Q: How can a nanobody grip a site where oily and aromatic side chains lie beside acidic ones that favor water or polar partners? The target is a DUF5318 domain-containing protein from Acidithrix.

Target sequence: MERQSKIDISGVNERTVDFVLARRALLRAFGRGEVLKTEICDAQPELMRAALNLGKPKSSICPICRDTKLVSVYFAFGPKLPAHGRCLNSESEIDSILSRHIDAKVYEVEVCLNCKWNHLDRLLAPFVFGEESA

Starting nanobody: EVQLQESGGGLVQAGGSLRLSCAASGRTISIAYMGWFRQAPGKEREFVAEILLGADSTYYADSVKGRFTISRDNAKNTVYLQMNSLKPEDTAVYYCAAPRNPFSANRYWGQGTQVTVSS

A: It has to cover the oily surface while satisfying the polar groups it buries. All structures and binding outcomes here are computed from models, not measured. Numbering is sequential along each chain, with no antibody scheme. Swapped residues are always the binder's, and the starting nanobody is our initial baseline.

Q: Take N106L. In CDR3, Asn106 hydrogen-bonds to target Asp42 and the backbone of Glu39.

A: The design is predicted to bind far more weakly, with no reliable placement. Leucine's side chain cannot hydrogen-bond, which probably matters in this setting.

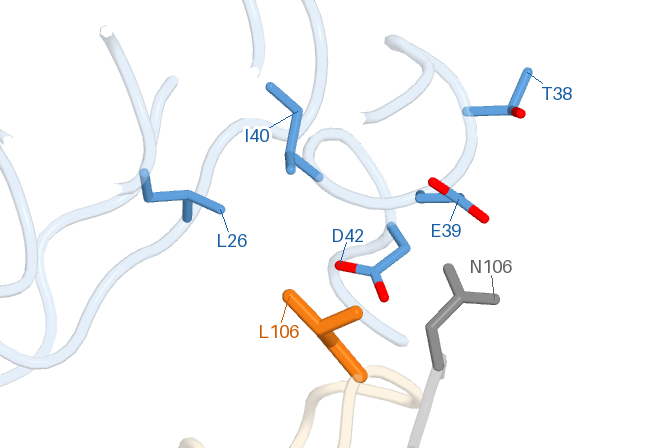
N106L near target Glu39 and Asp42, with the old side chain gray, the new one orange and target residues blue. Only one of the repeated predictions is pictured each time, with dashes for its possible hydrogen bonds; the discussion ignores those that don't recur across predictions.

Q: What about S30E+G54A+R100S? Ser30 rests on target Phe19, Gly54 grazes Gly78, Pro79 and Asp103, and Arg100 forms a salt bridge with Asp42.

A: It underperforms badly in silico and finds no convincing pose. Removing the salt bridge while adding an acid may suit this site poorly, though no swap is isolated.

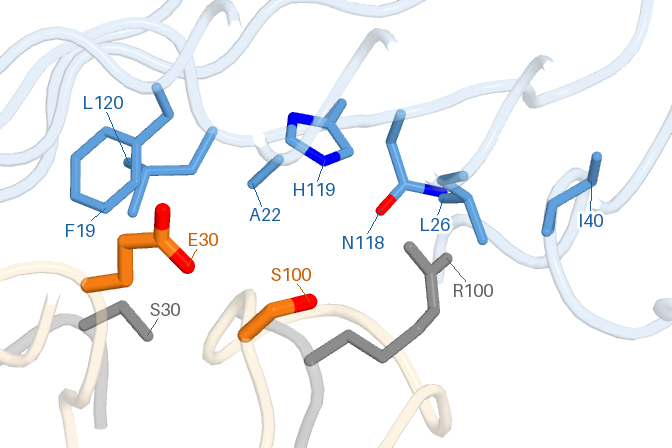
S30E+R100S with target Phe19, Leu26 and Ile40.

Q: And F103L? Phe103 lies against target Glu46, Leu47, Phe75 and Phe77, and pairs backbones with Gln44.

A: Predicted binding is much weaker, and the placement uncertain. Leucine is still hydrophobic, so the ring's size and flatness likely matter.

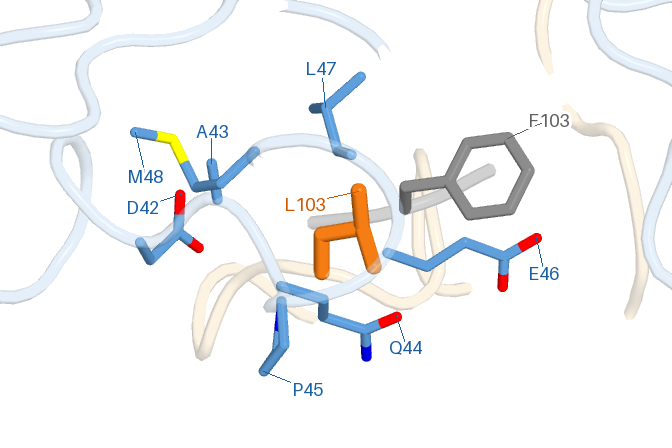
F103L laid onto the earlier pose, near target Gln44, Glu46 and Leu47.

Q: How does L52I+P102Y+A105Q fare? Leu52 touches target Phe77 and Ala83, Pro102 meets Phe77 and Tyr107, and Ala105 pairs backbones with Asp42.

A: Far below the baseline in silico, without a trustworthy pose. The larger side chains may disturb CDR3, but the effects cannot be separated.

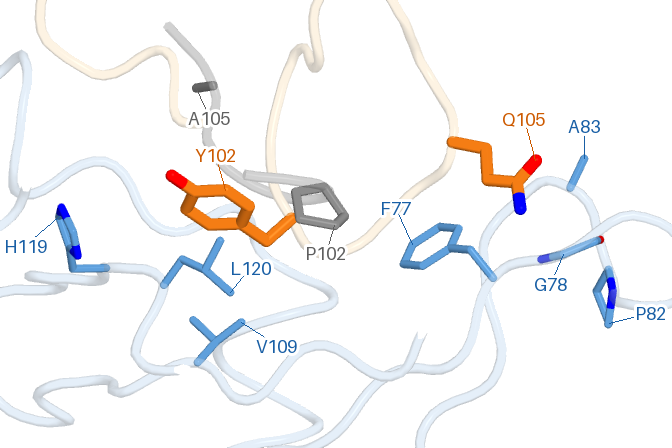
P102Y+A105Q with target Phe77, Val109 and Leu120.

Q: What does P102A do alone, where proline touches target Phe77 and Tyr107?

A: It is predicted to bind far more weakly, and no clear pose emerges. Proline's ring probably both shapes the loop and supplies packing.

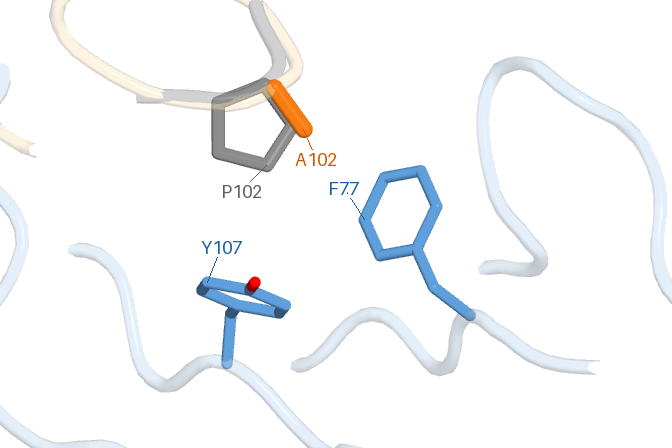
P102A beside target Phe77 and Tyr107.

Q: Consider G54M+P102R+F103V. Gly54 skims the target, while Pro102 and Phe103 both contact its Phe77.

A: This design underperforms heavily in silico and cannot be placed with confidence. It alters two positions already sensitive to single swaps, a likely explanation.

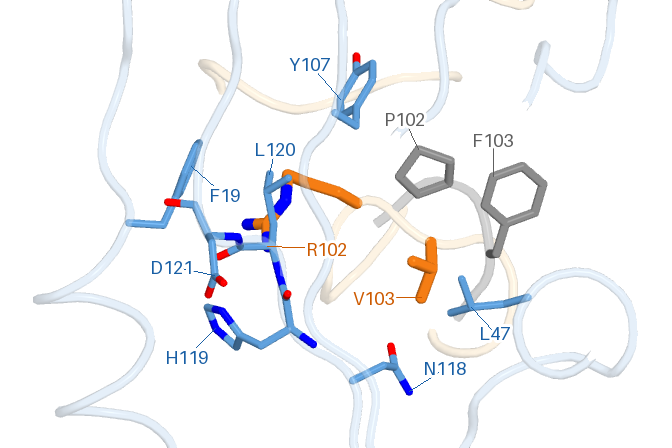
P102R+F103V laid onto the earlier pose, near target Leu47, Tyr107 and Leu120.

Q: What about S30L, replacing the CDR1 serine against target Phe19?

A: It is predicted to bind more tightly and becomes the baseline. The pose shifts, putting Leu30 against target Val35 and Glu39. Binder Ile29 moves from target Leu123 to Leu26, Arg27 trades the target's Asp18 backbone for Glu34's, and Tyr33 hydrogen-bonds to target Tyr107. Leucine plausibly anchors CDR1 on nonpolar surface that serine covers poorly.

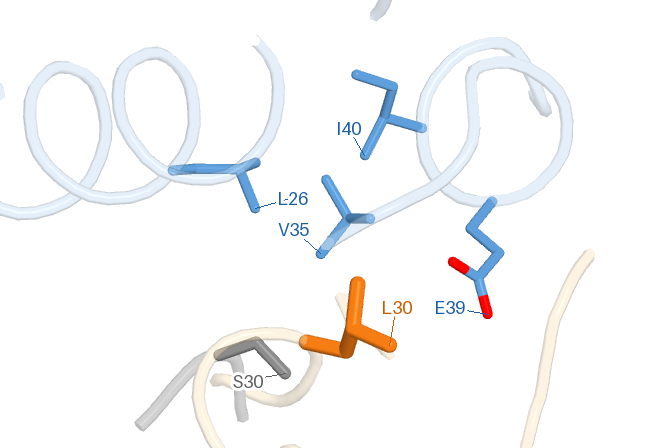
S30L near target Val35 and Glu39, with the old binder laid onto the new pose.

Q: And N106L on this baseline? Asn106 now hydrogen-bonds to target Asp42 and the backbone of Thr38.

A: The prediction is much weaker binding, with no dependable pose. Those polar contacts seem to matter in these surroundings too.

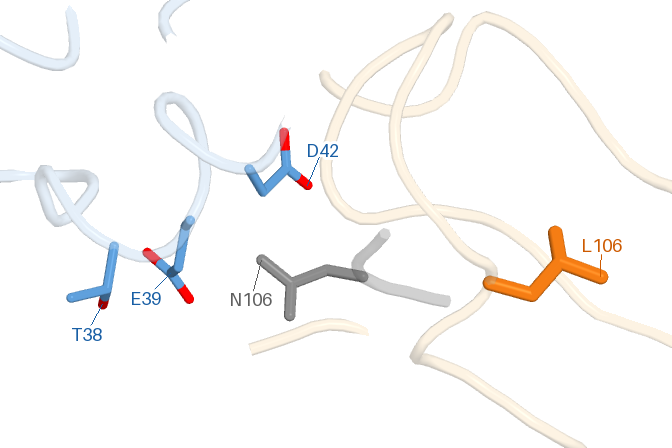
N106L laid onto the earlier pose, near target Thr38, Glu39 and Asp42.

Q: How about A55T in CDR2, where alanine sits against target Val17?

A: It underperforms in silico. Threonine keeps that contact, but binder Tyr33 loses its hydrogen bond to target Tyr107. The branched side chain may nudge the fit.

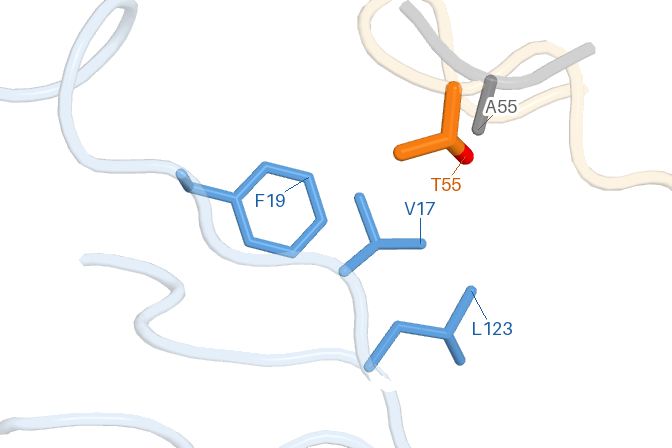
A55T with target Val17, Phe19 and Leu123.

Q: And S57T? Ser57 hydrogen-bonds to target Lys105.

A: That design is predicted to bind more weakly. Thr57 bonds to target Gln4 instead, binder Phe103 loses target Tyr107 and Leu120, and Tyr33's hydrogen bond goes. The added methyl apparently alters how the binder sits.

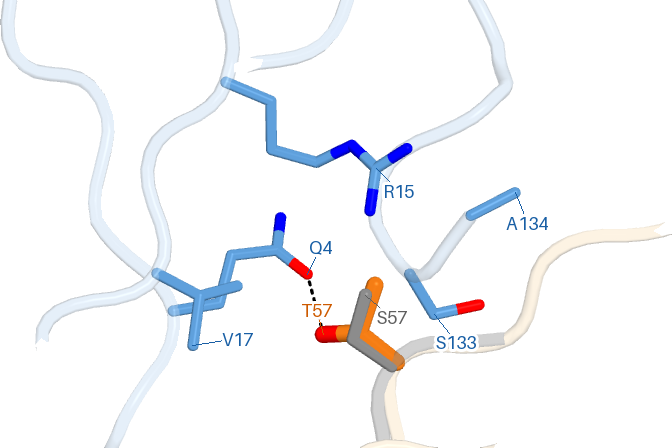
S57T near target Gln4, Arg15 and Val17, with the old binder laid onto the new pose.

Q: What of G54N+P102L+A105S? Gly54 has no lasting contact, Pro102 touches target Leu120, and Ala105 pairs backbones with Asp42.

A: In silico it underperforms. Asn54 reaches target Phe19, Leu102 meets Phe77 and Tyr107, and Ser105 adds a bond to Asp42's backbone, but binder Tyr33 loses Tyr107 and Leu120. Losing proline is a plausible cause, though not isolated here.

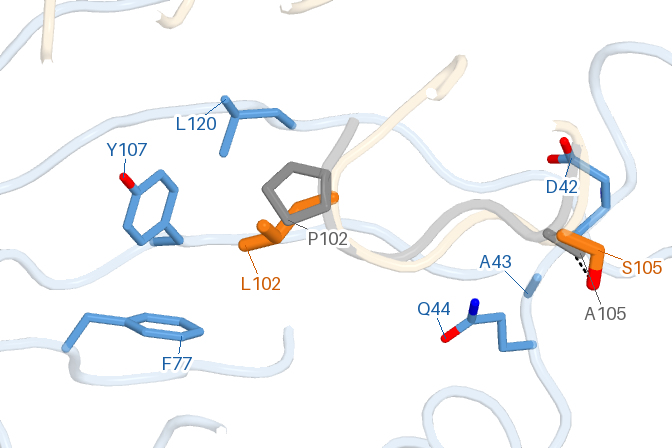
P102L+A105S with target Asp42, Phe77 and Tyr107.

Q: How does Y33F fare? Tyr33 lies against target Tyr107 and Leu120 and hydrogen-bonds to the former.

A: Predicted binding is about unchanged, and the baseline stays. Phe33 keeps the packing, and binder Tyr59 gains target Phe77. The hydroxyl looks dispensable, so its lost bond alone is unlikely to explain the earlier setbacks.

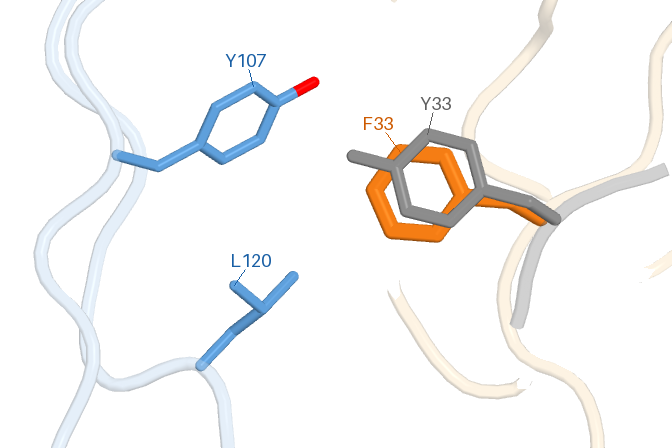
Y33F beside target Tyr107 and Leu120.

Q: Consider Y33F+L52D+N101T. Tyr33 is as before, Leu52 touches target Phe19, and Asn101 bonds to Asn118 and rests on Leu120.

A: It outperforms in silico, and all three swaps enter the baseline. Phe33 keeps its packing, while Thr101 retains Leu120 but lacks the Asn118 bond. Binder Asp52 and Tyr59 both hydrogen-bond to target Tyr107, perhaps serving its hydroxyl better. Since Y33F alone is neutral, the gain presumably needs at least one other swap.

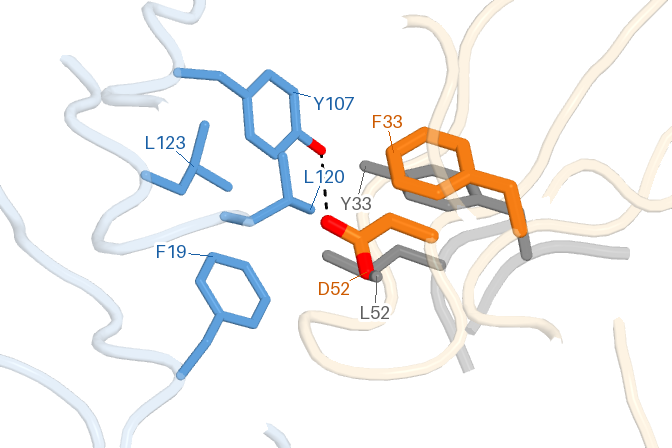
Y33F+L52D with target Phe19, Tyr107 and Leu120.

Q: And D52G+S57Q+R100W? Asp52 bonds to target Tyr107, and Ser57 brushes Lys105. Arg100 pairs with target Asp42 and bonds to the backbones of Glu39, Ile40 and Asn118.

A: It is predicted to bind far more weakly, with no credible pose. Tryptophan cannot reproduce arginine's charged network and glycine has no carboxylate, so either loss could contribute.

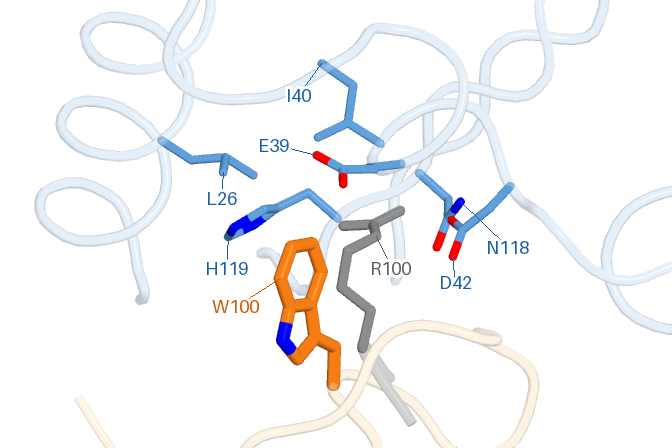
R100W among target Glu39, Ile40, Asp42 and Asn118.

Q: What about G54N+P99Q+N106L? Gly54 grazes target Phe19, Pro99 has no consistent contact, and Asn106 bonds to Asp42 and Thr38's backbone.

A: It is predicted to bind more tightly and becomes the baseline. Asn54 settles on target Phe19, Gln99 just reaches Gln44, and Leu106 lies against Glu39, keeping the backbone bond to Asp42. Binder Arg100 gains target Leu26, and Pro102 gains Leu120. Replacing Pro99 might let CDR3 accommodate the previously harmful leucine, but the contacts don't establish that, and the baseline has changed too.

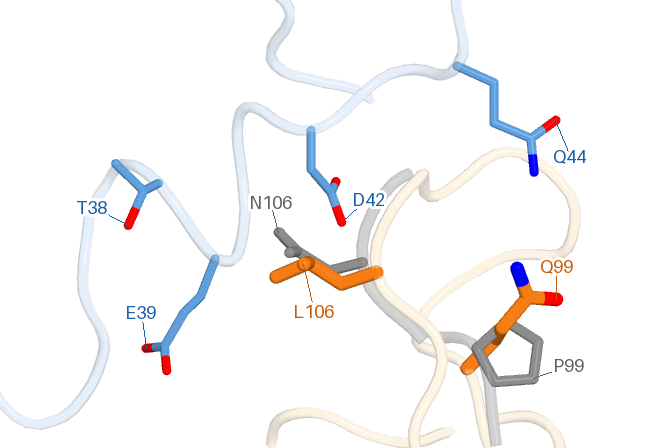
P99Q+N106L with target Glu39, Asp42 and Gln44.

Q: How does D52S+R100H+T101S fare? Asp52 bonds to target Tyr107, and Arg100 contacts Leu26, Ile40, Asn118 and Asp42. Thr101 touches target Leu120 and now bonds to Asn118.

A: It underperforms by a wide margin in silico. His100 has only a hydrogen bond to Asp42 in place of the salt bridge, Ser101 loses Leu120, and neither Ser52 nor binder Tyr59 bonds to Tyr107. These losses probably add up.

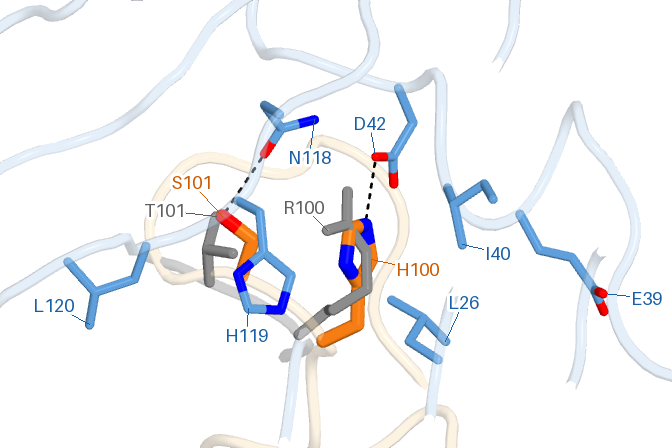
R100H+T101S with target Ile40, Asp42, Asn118 and Leu120.

Q: And T101L, where threonine bonds to target Asn118 and touches Leu120?

A: Much weaker binding is predicted. Leu101 contacts target Asn118, His119 and Leu120 without the hydrogen bond, and binder Arg100 loses target Leu26. An earlier baseline also lacks that bond, so leucine's bulk may matter as much as its lack of polarity.

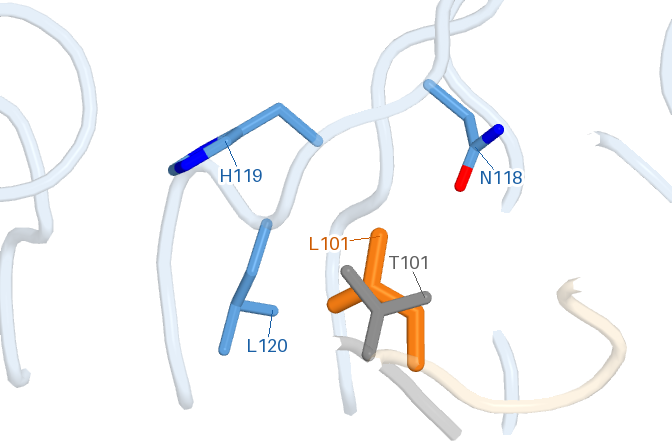
T101L against target Asn118, His119 and Leu120.

Q: Which design is best overall?

A: The one carrying S30L+Y33F+L52D+G54N+P99Q+N101T+N106L. It far outperforms the start in silico, with a confidently modelled interface.

Final nanobody: EVQLQESGGGLVQAGGSLRLSCAASGRTILIAFMGWFRQAPGKEREFVAEIDLNADSTYYADSVKGRFTISRDNAKNTVYLQMNSLKPEDTAVYYCAAQRTPFSALRYWGQGTQVTVSS

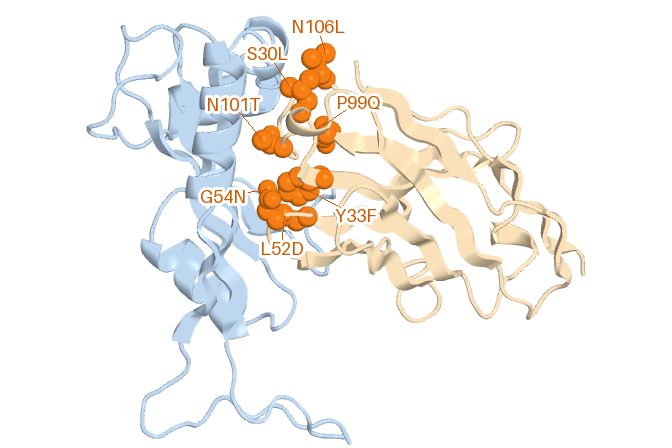
The final complex, with the target pale blue, the binder pale orange and side chains that differ from the start as orange spheres.

Q: What does this target want from a binder?

A: The predictions favor a CDR3 combining charge, shape and aromatic packing. Binder Arg100 pairs with target Asp42 and nearby backbone groups, although it is never swapped alone. Position 101 suits a compact polar residue beside target Asn118 and Leu120. Binder Pro102 likely shapes the loop, and Phe103 lies among target Leu47, Phe75, Phe77, Val109 and Leu120. The backbone of binder residues 103 to 106 bonds to target Gln44 and Asp42.

Elsewhere they favor leucine at binder position 30 against target Val35, an aromatic ring at 33, and polar partners for target Tyr107, here binder Asp52 and Tyr59. They argue against replacing the binder's Arg100, Pro102 or Phe103, putting threonine at 55 or 57, or putting leucine at 101. Leucine at 106 is favored only in combination with other swaps.